An E2/UBC family protein from Ralstonia posed a problem of mixed chemistry. The site combined helices and loops in which methionine, proline and aromatic side chains lay beside amides and charges, so a binder had to cover greasy surface without stranding polar groups away from water.

The target sequence: MALLLNDDYKRLAAQGLVWSEVSVCRFLILNDFPLPVGLYTVPRANILVIIEARYPEAGHDMFWTAPRLVRSDGASIPNTENSGSTHNHTVDGVEYHRWSRHWSDDMASRWIPGKSNVDTIMQRITWALSKSPLS

The starting design, a helical minibinder of 68 residues: MPESERLRELAARVRAAMAGPMSFIDYLQAQAELFDLYFNGDLSPAGAEEILRLMEELEDRYQEQQAQ

Modelled complex:
């Protein structure tokens, strides 16, 4: 059973993205997702998002990365989990590290049923990865 | 740097990007810059409103580009 709407999958394909799903857990995994240039010690990571059962009426909170991300400048990343945390998820032997992020109802960030989609999810994640300003 | 100059400079870069083809990654990065200025730029309410309008314009332009 698909986690996203048909239009979402068209968007992912048109954007040249590679993804996988673990349907029983409602995990959407964006494979080898590009990170902001030069900000982390790796250029890409797998990104895991839990798709709410009420999607697209409800958005998401949190996301997970594999590997654990390390800033190139040595800065700490607030509200992220280390290896072994009970908040992490393991998929096919790979540990995904939680980023505890919440997006407010402010006009800039709110989830709008009927408008918000998989692009919104990727925008929120890229935003969080860029400066982590909402820690 | 004055708020008006910061807004003008970012708006100019975003509008220049919108004038040509944008990859999805370019679009995401442009939106992230706008979000950063909106939340972390210590803007007046008028400045924040201007960034919101630019975010919407960027999204509309990207969606228009994808439909062609």
């Amino acid at each position: 059973m698909a986690l996203l709407l048909n239009d979402d999958y068209k968007r992912l394909a048109a954007q040249g993205l590679v993804w996988s799903e673990v349907s029983v857990c409602r995990f959407l995994i964006l494979n080898d997702f590009p990170l902001p240039v030069g900000l982390y010690t790796v250029p890409r990571a797998n990104i895991l998002v839990i798709i709410e059962a009420r999607y697209p009426e409800a958005g998401h909170d949190m996301f997970w990365t594999a590997p654990r991300l390390v800033r190139s400048d040595g800065a700490s990343i607030p509200n992220t989990e280390n290896s072994g945390s009970t908040h992490n998820h393991t998929v096919d032997g790979v540990e995904y590290h939680r980023w505890s992020r919440h997006w407010s109802d402010d006009m800039a960030s709110r989830w709008i049923p009927g408008k918000s989609n998989v692009d919104t999810i990727m925008q929120r994640i890229t935003w969080a990865l860029s400066k982590s300003p909402l820690s | 740097m004055p708020e008006s100059e910061r807004l003008r400079e970012l708006a100019a870069r975003v509008r220049a990007a919108m004038a040509g083809p944008m990859s999805f990654i370019d679009y995401l990065q442009a939106q992230a810059e706008l979000f950063d200025l909106y939340f972390n730029g210590d803007l007046s309410p008028a400045g924040a409103e201007e960034i919101l309008r630019l975010m919407e314009e960027l999204e509309d332009r990207y969606q228009e580009q994808q439909a062609q």

All structures and effects described here came from computation, and none was measured. Each candidate carried swaps in the binder and was compared with the template, meaning the best design up to that point.

The first candidate changed isoleucine 25 to valine, leucine 28 to phenylalanine and phenylalanine 35 to valine, all in helix 2. On the target, the isoleucine had touched Pro34, the leucine Met122, Gln123 and Thr126, and the phenylalanine Trp127. In a word, the prediction was worse, and by a wide margin. No reliable binding pose emerged. Crowding at 28 or lost ring packing at 35 may have been responsible.

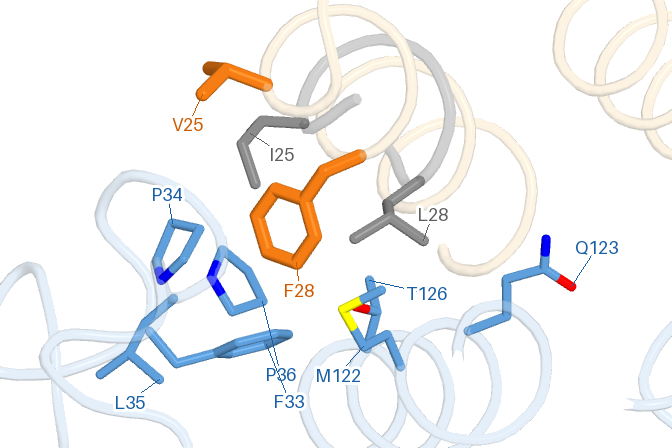
Leucine 28 to phenylalanine and isoleucine 25 to valine near target Pro34, Met122 and Thr126, with old side chains gray, new ones orange and target residues blue. These views use one predicted model apiece and draw its polar contacts as dashes; a bond that most other predictions lack is treated as absent in the text.

Next came glutamine 29 to methionine in helix 2 and methionine 55 to lysine in helix 3. The old residues had grazed target Pro36 and rested on target Ala108, respectively. Introducing the pair improved predicted binding, and this became the template. Binder Met29 lay against target Pro36 and Ser130, while binder Lys55 only brushed the surface. Binder Tyr62 also gained a hydrogen bond to target Gln15. Methionine plausibly suited the nonpolar proline ring better than an amide had.

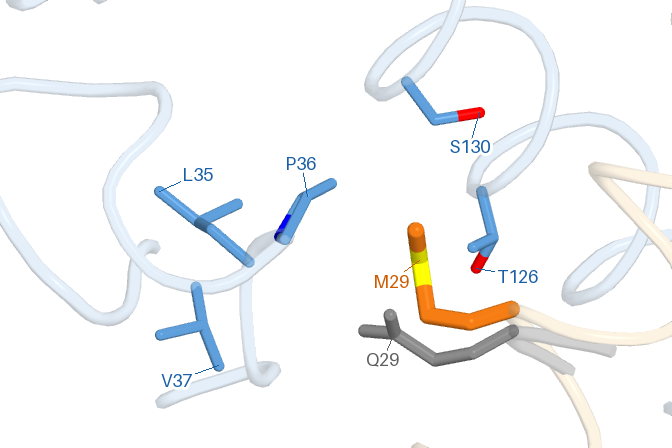
Glutamine 29 to methionine beside target Pro36, Thr126 and Ser130.

Phenylalanine 35 to tyrosine, aspartate 36 to glutamate and glutamate 59 to asparagine followed. The ring had contacted target Ala108, Ser109, Gln123 and Trp127, the aspartate had formed a salt bridge with target Lys131, and position 59, in helix 3, had lacked a steady partner. The computed effect was favorable for binding, and all three were carried forward. Binder Tyr35 kept most of the ring's contacts, Glu36 hydrogen-bonded to target Trp127, and binder Asn59 skimmed target Gln123. The longer acid may have reached the indole NH more easily.

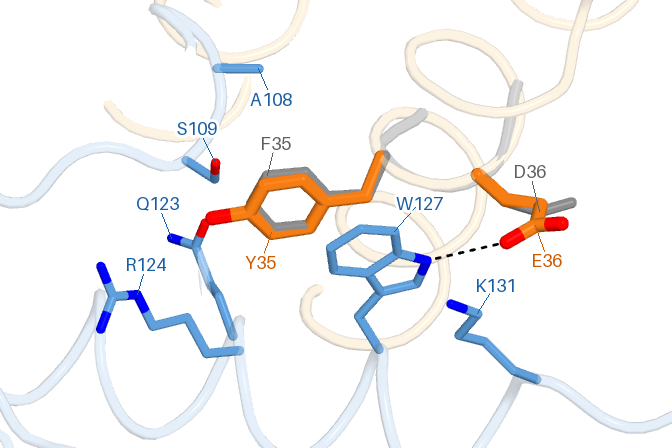
Phenylalanine 35 to tyrosine and aspartate 36 to glutamate around target Gln123, Trp127 and Lys131.

Another candidate paired glutamate 3 to proline, in helix 1 and without steady target contact, with isoleucine 25 to tyrosine, at the contact with target Pro34. The binder was now predicted to bind more readily, and both swaps entered the template. Binder Tyr25 spread across target Pro34, Pro36 and Val37 and hydrogen-bonded to the Val37 backbone. Aromatic rings pack well on prolines, making this the likelier contributor, although an indirect effect of binder Pro3 could not be excluded.

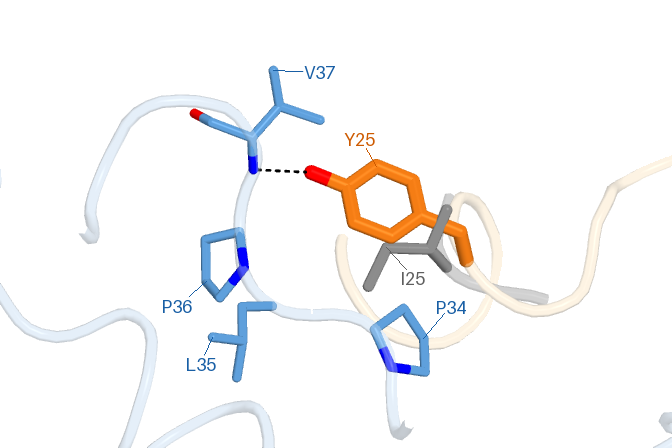
Isoleucine 25 to tyrosine beside target Pro34, Pro36 and Val37.

Tyrosine 38 to phenylalanine in helix 2 came with glutamine 66 to arginine in helix 3. The tyrosine had touched target Ala108 and hydrogen-bonded to target Asp106, while the glutamine had bonded to target Gln15 and the Ala14 backbone. Predicted affinity was severely compromised, and the template stood. The new ring still packed, but the arginine made only glancing contact. The lost hydrogen bonds offered a possible explanation, without showing which position mattered.

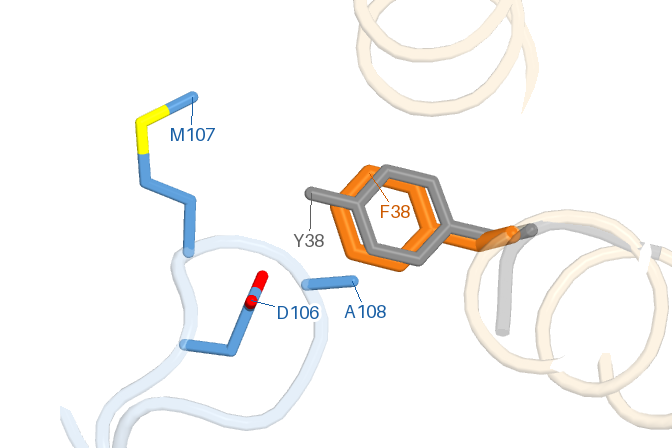
Tyrosine 38 to phenylalanine near target Asp106, Met107 and Ala108.

Phenylalanine 24 to tyrosine and leucine 28 to lysine altered neighboring turns of helix 2. Both old residues had contacted target Phe33 and Met122, with the ring also reaching target Gln15, Leu17 and Pro34. Adding these swaps was expected to make binding much weaker, so neither was kept. The binder could not be placed with confidence, perhaps because a charge and a hydroxyl were costly to bury in a largely nonpolar patch.

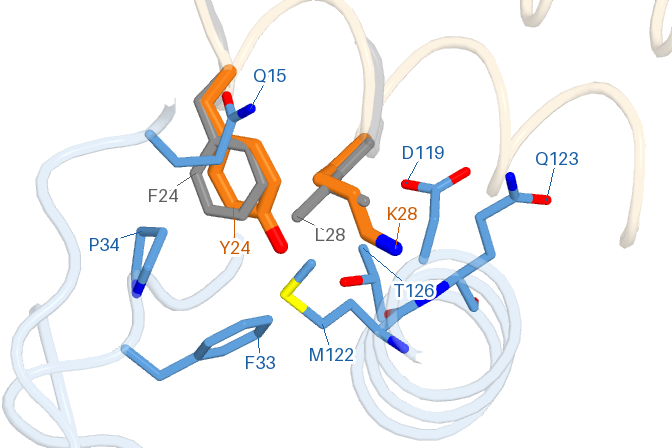
Phenylalanine 24 to tyrosine and leucine 28 to lysine, laid onto the template's pose near target Phe33, Met122 and Thr126.

Alanine 32 to arginine was tried with asparagine 59 to glutamine. The alanine had sat against target Thr126 and Trp127, and the asparagine had lightly touched target Asp119 and Gln123. Summed up briefly, the prediction was far worse, and the swaps were dropped. There was no dependable pose, but arginine probably needed more room than the methyl group had occupied.

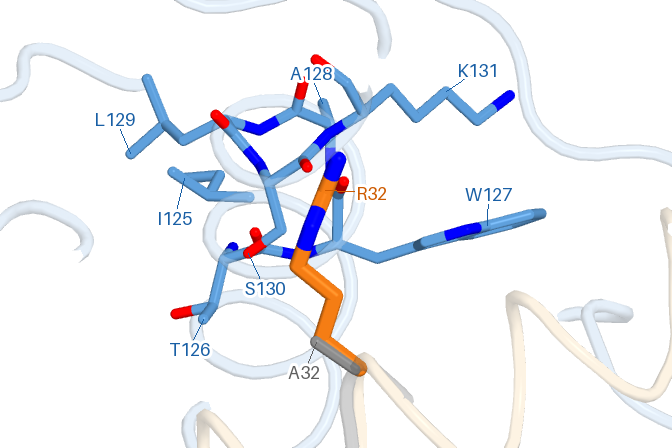
Alanine 32 to arginine, overlaid on the template's pose beside target Thr126, Trp127 and Ser130.

The next candidate combined tyrosine 25 to leucine, phenylalanine 39 to glutamate and tyrosine 62 to tryptophan. Their target partners had been, in order, the Pro34 to Val37 loop; Asp106, Ala108, Ser109 and Trp127; and Gln15. What came of it was a steep decline in predicted binding, leaving the template unchanged. Binder Leu25 retained only target Pro34, while binder Trp62 preserved its predecessor's contacts. Binder Glu39 met target Met107, Trp127 and the Ala108 backbone, and binder Tyr38 lost target Asp106. Reduced coverage of the proline loop was one plausible cost.

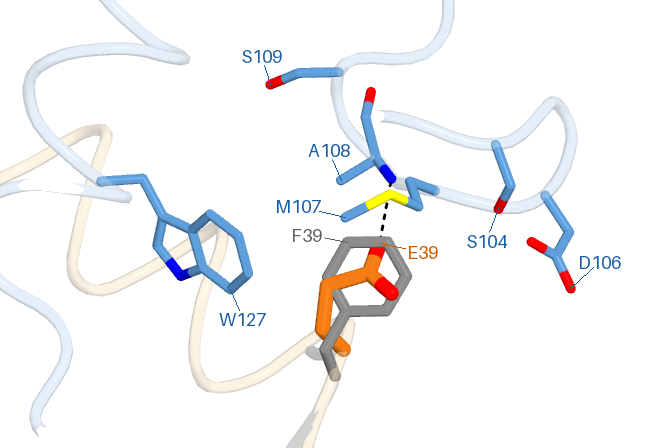
Phenylalanine 39 to glutamate among target Asp106, Met107, Ala108 and Trp127.

Tyrosine 25 to valine, glutamate 36 to isoleucine and asparagine 59 to histidine involved residues that had, respectively, covered the target's proline loop, bonded to its Trp127 and grazed its Asp119 and Gln123. The modelled effect was strongly unfavorable for binding, and none was retained. The pose shifted, with the valine on target Pro34, the isoleucine on target Ser130 and the histidine on target Asp119 and Thr120. These contacts apparently could not replace the hydrogen bonds and loop packing given up.

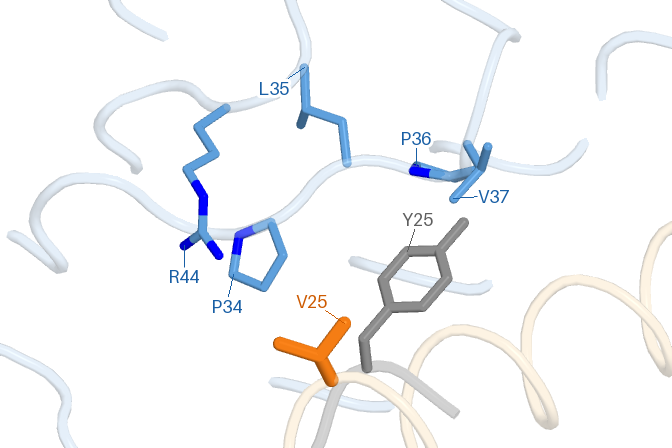
Tyrosine 25 to valine beside target Pro34, Pro36 and Val37.

Phenylalanine 24 to tyrosine, tyrosine 25 to arginine and phenylalanine 39 to histidine replaced rings that had rested on the target's Met122 patch, proline loop and Trp127 region. This binder was predicted to bind far less readily and was set aside. Binder Tyr24 bonded to target Asp119 but left target Phe33 and Pro34, and binder His39 traded its packing for a bond to target Asp106. Binder Arg25 approached target Arg44, so charge repulsion may have compounded the lost packing.

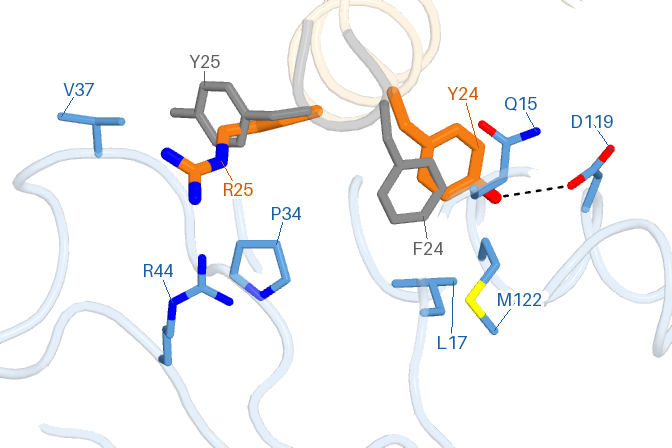
Phenylalanine 24 to tyrosine and tyrosine 25 to arginine near target Pro34, Arg44, Asp119 and Met122.

Glutamate 36 to histidine, tyrosine 38 to aspartate and, in helix 3, leucine 52 to lysine came together. The glutamate had bonded to target Trp127, and the other two had lined the target loop from Asp106 to Ala108. Computed affinity fell into the badly compromised class, and the template stayed. No trustworthy pose remained to explain why, though an acid near target Asp106 and a charge near target Met107 were both suspects.

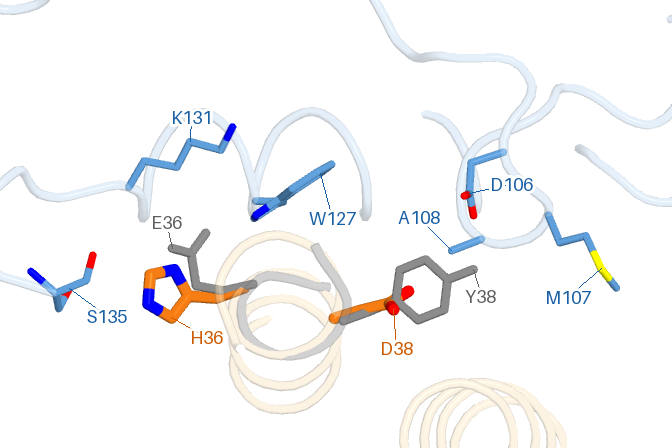
Glutamate 36 to histidine and tyrosine 38 to aspartate, superimposed on the template's pose near target Asp106, Ala108 and Trp127.

Phenylalanine 24 to tyrosine returned alongside alanine 32 to glycine and tyrosine 38 to asparagine. The old side chains had touched the target around Met122, Trp127 and Asp106, respectively. Together the swaps were expected to weaken binding greatly, and they were discarded. The binder's placement was uncertain. Glycine may have loosened helix 2 while the smaller side chains removed packing.

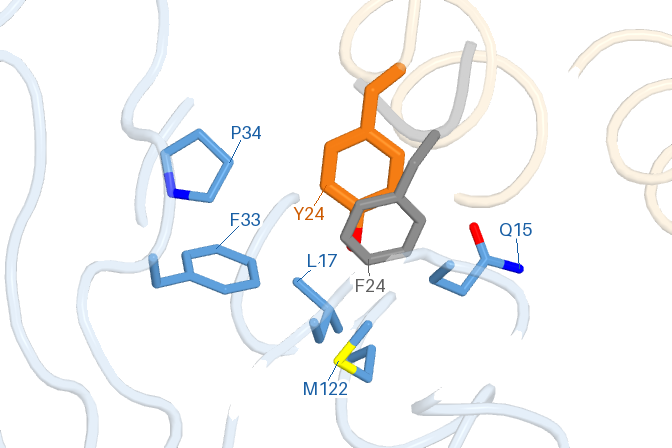
Phenylalanine 24 to tyrosine among target Leu17, Phe33 and Met122.

Methionine 29 to glutamine and tyrosine 62 to glutamate changed the partners of target Pro36 and Gln15. The one-word verdict of the prediction was worse, so the template held. The glutamine only brushed target Pro36, Thr126 and Ser130, and the glutamate kept a hydrogen bond to target Gln15 without packing against it. Both changes suggested that nonpolar contact was useful here.

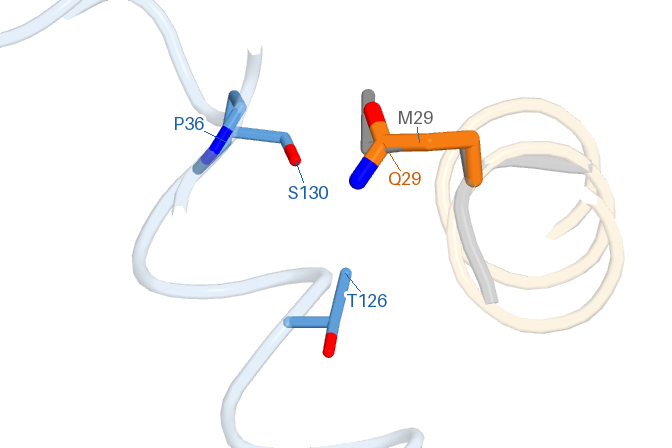
Methionine 29 to glutamine near target Pro36, Thr126 and Ser130.

Glutamine 31 to tyrosine and alanine 32 to methionine lay midway along helix 2, where the glutamine had met target Gln123 and the alanine target Thr126 and Trp127. Introducing them brought a large drop in modelled binding, and neither survived. No convincing complex formed, possibly because the bulkier side chains held the binder and target helices apart.

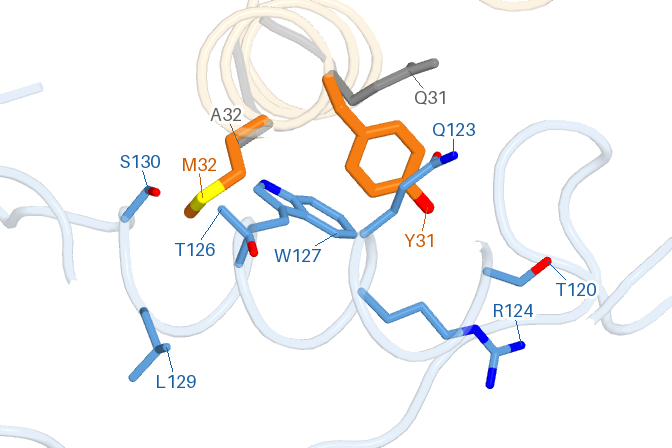
Alanine 32 to methionine and glutamine 31 to tyrosine, placed on the template's pose by target Gln123, Thr126 and Trp127.

Tyrosine 27 to phenylalanine, glutamine 31 to threonine and phenylalanine 39 to glutamate all fell in helix 2. On the target, the tyrosine had hydrogen-bonded to Asp119 and Gln123, the glutamine had touched Gln123, and the phenylalanine had spanned Asp106, Ala108, Ser109 and Trp127. The predicted effect on binding was favorable, giving a new template. Binder Phe27 lay against target Asp119 and Gln123, binder Thr31 hydrogen-bonded to that glutamine, and binder Glu39 contacted target Met107 and Trp127. Threonine may have taken over a polar role from the tyrosine. Binder Lys55 gained a bond to the target Ala108 backbone, while binder Tyr38 lost its bond to target Asp106, which therefore seemed dispensable here. Glutamate 39 had also appeared in a much poorer candidate, so its own contribution remained unclear.

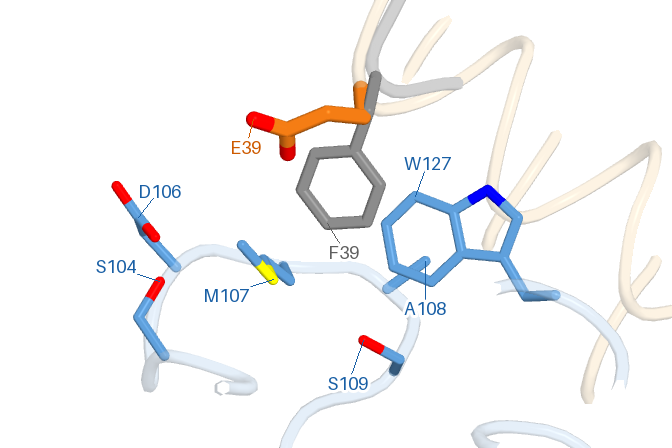
Phenylalanine 39 to glutamate beside target Met107, Ala108 and Trp127.

Tyrosine 25 to asparagine, leucine 28 to threonine and glutamate 39 to aspartate altered the contacts with the target's proline loop, its Met122 patch, and its Met107 and Trp127. The resulting binder was predicted to engage the target much less readily, and the template was kept. No pose could be assigned with confidence. The smaller side chains probably fell short of their former partners.

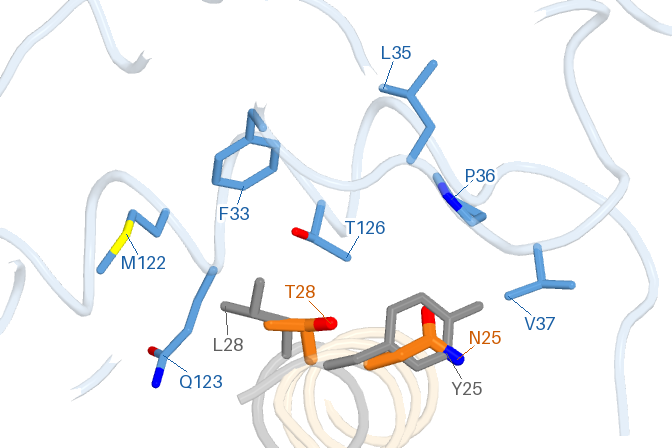
Leucine 28 to threonine and tyrosine 25 to asparagine near target Phe33, Pro36, Val37 and Met122.

The best design overall was the template completed by the swaps at 27, 31 and 39, which also carried Pro3, Tyr25, Met29, Tyr35, Glu36, Lys55 and Asn59. It had a confidently modelled interface and was predicted to bind far better than the start.

Its sequence: MPPSERLRELAARVRAAMAGPMSFYDFLMATAELYELYENGDLSPAGAEEILRLKEELNDRYQEQQAQ

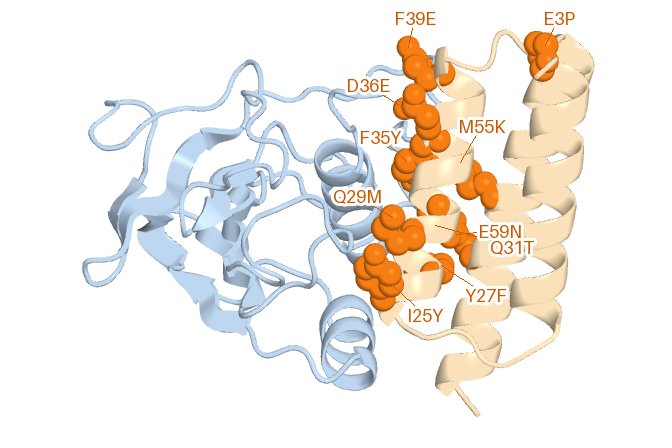
The whole final complex, with the target pale blue, the binder pale orange and side chains that differ from the start as orange spheres.

The predictions favored an interface carried by helix 2, although no swap was tested alone. Binder Phe24 and Leu28 supplied nonpolar cover for target Phe33 and Met122, while binder Tyr25 and Met29 covered the proline loop, the tyrosine adding a backbone hydrogen bond. Against target Gln123, Thr126 and Trp127, the preferred binder had small residues, Thr31 and Ala32, flanked by rings at 27 and 35, with a hydrogen-bond acceptor at 36. Binder Tyr38, Leu52 and Lys55 met the target loop around Ala108, position 39 accommodated phenylalanine or glutamate, and binder Tyr62 both packed against and bonded to target Gln15.

The predictions disfavored combinations that put bulk at 31 or 32, replaced Phe24, Leu28, Ala32 or Tyr38 in the binder, removed the ring at 25, or brought a positive charge near target Arg44.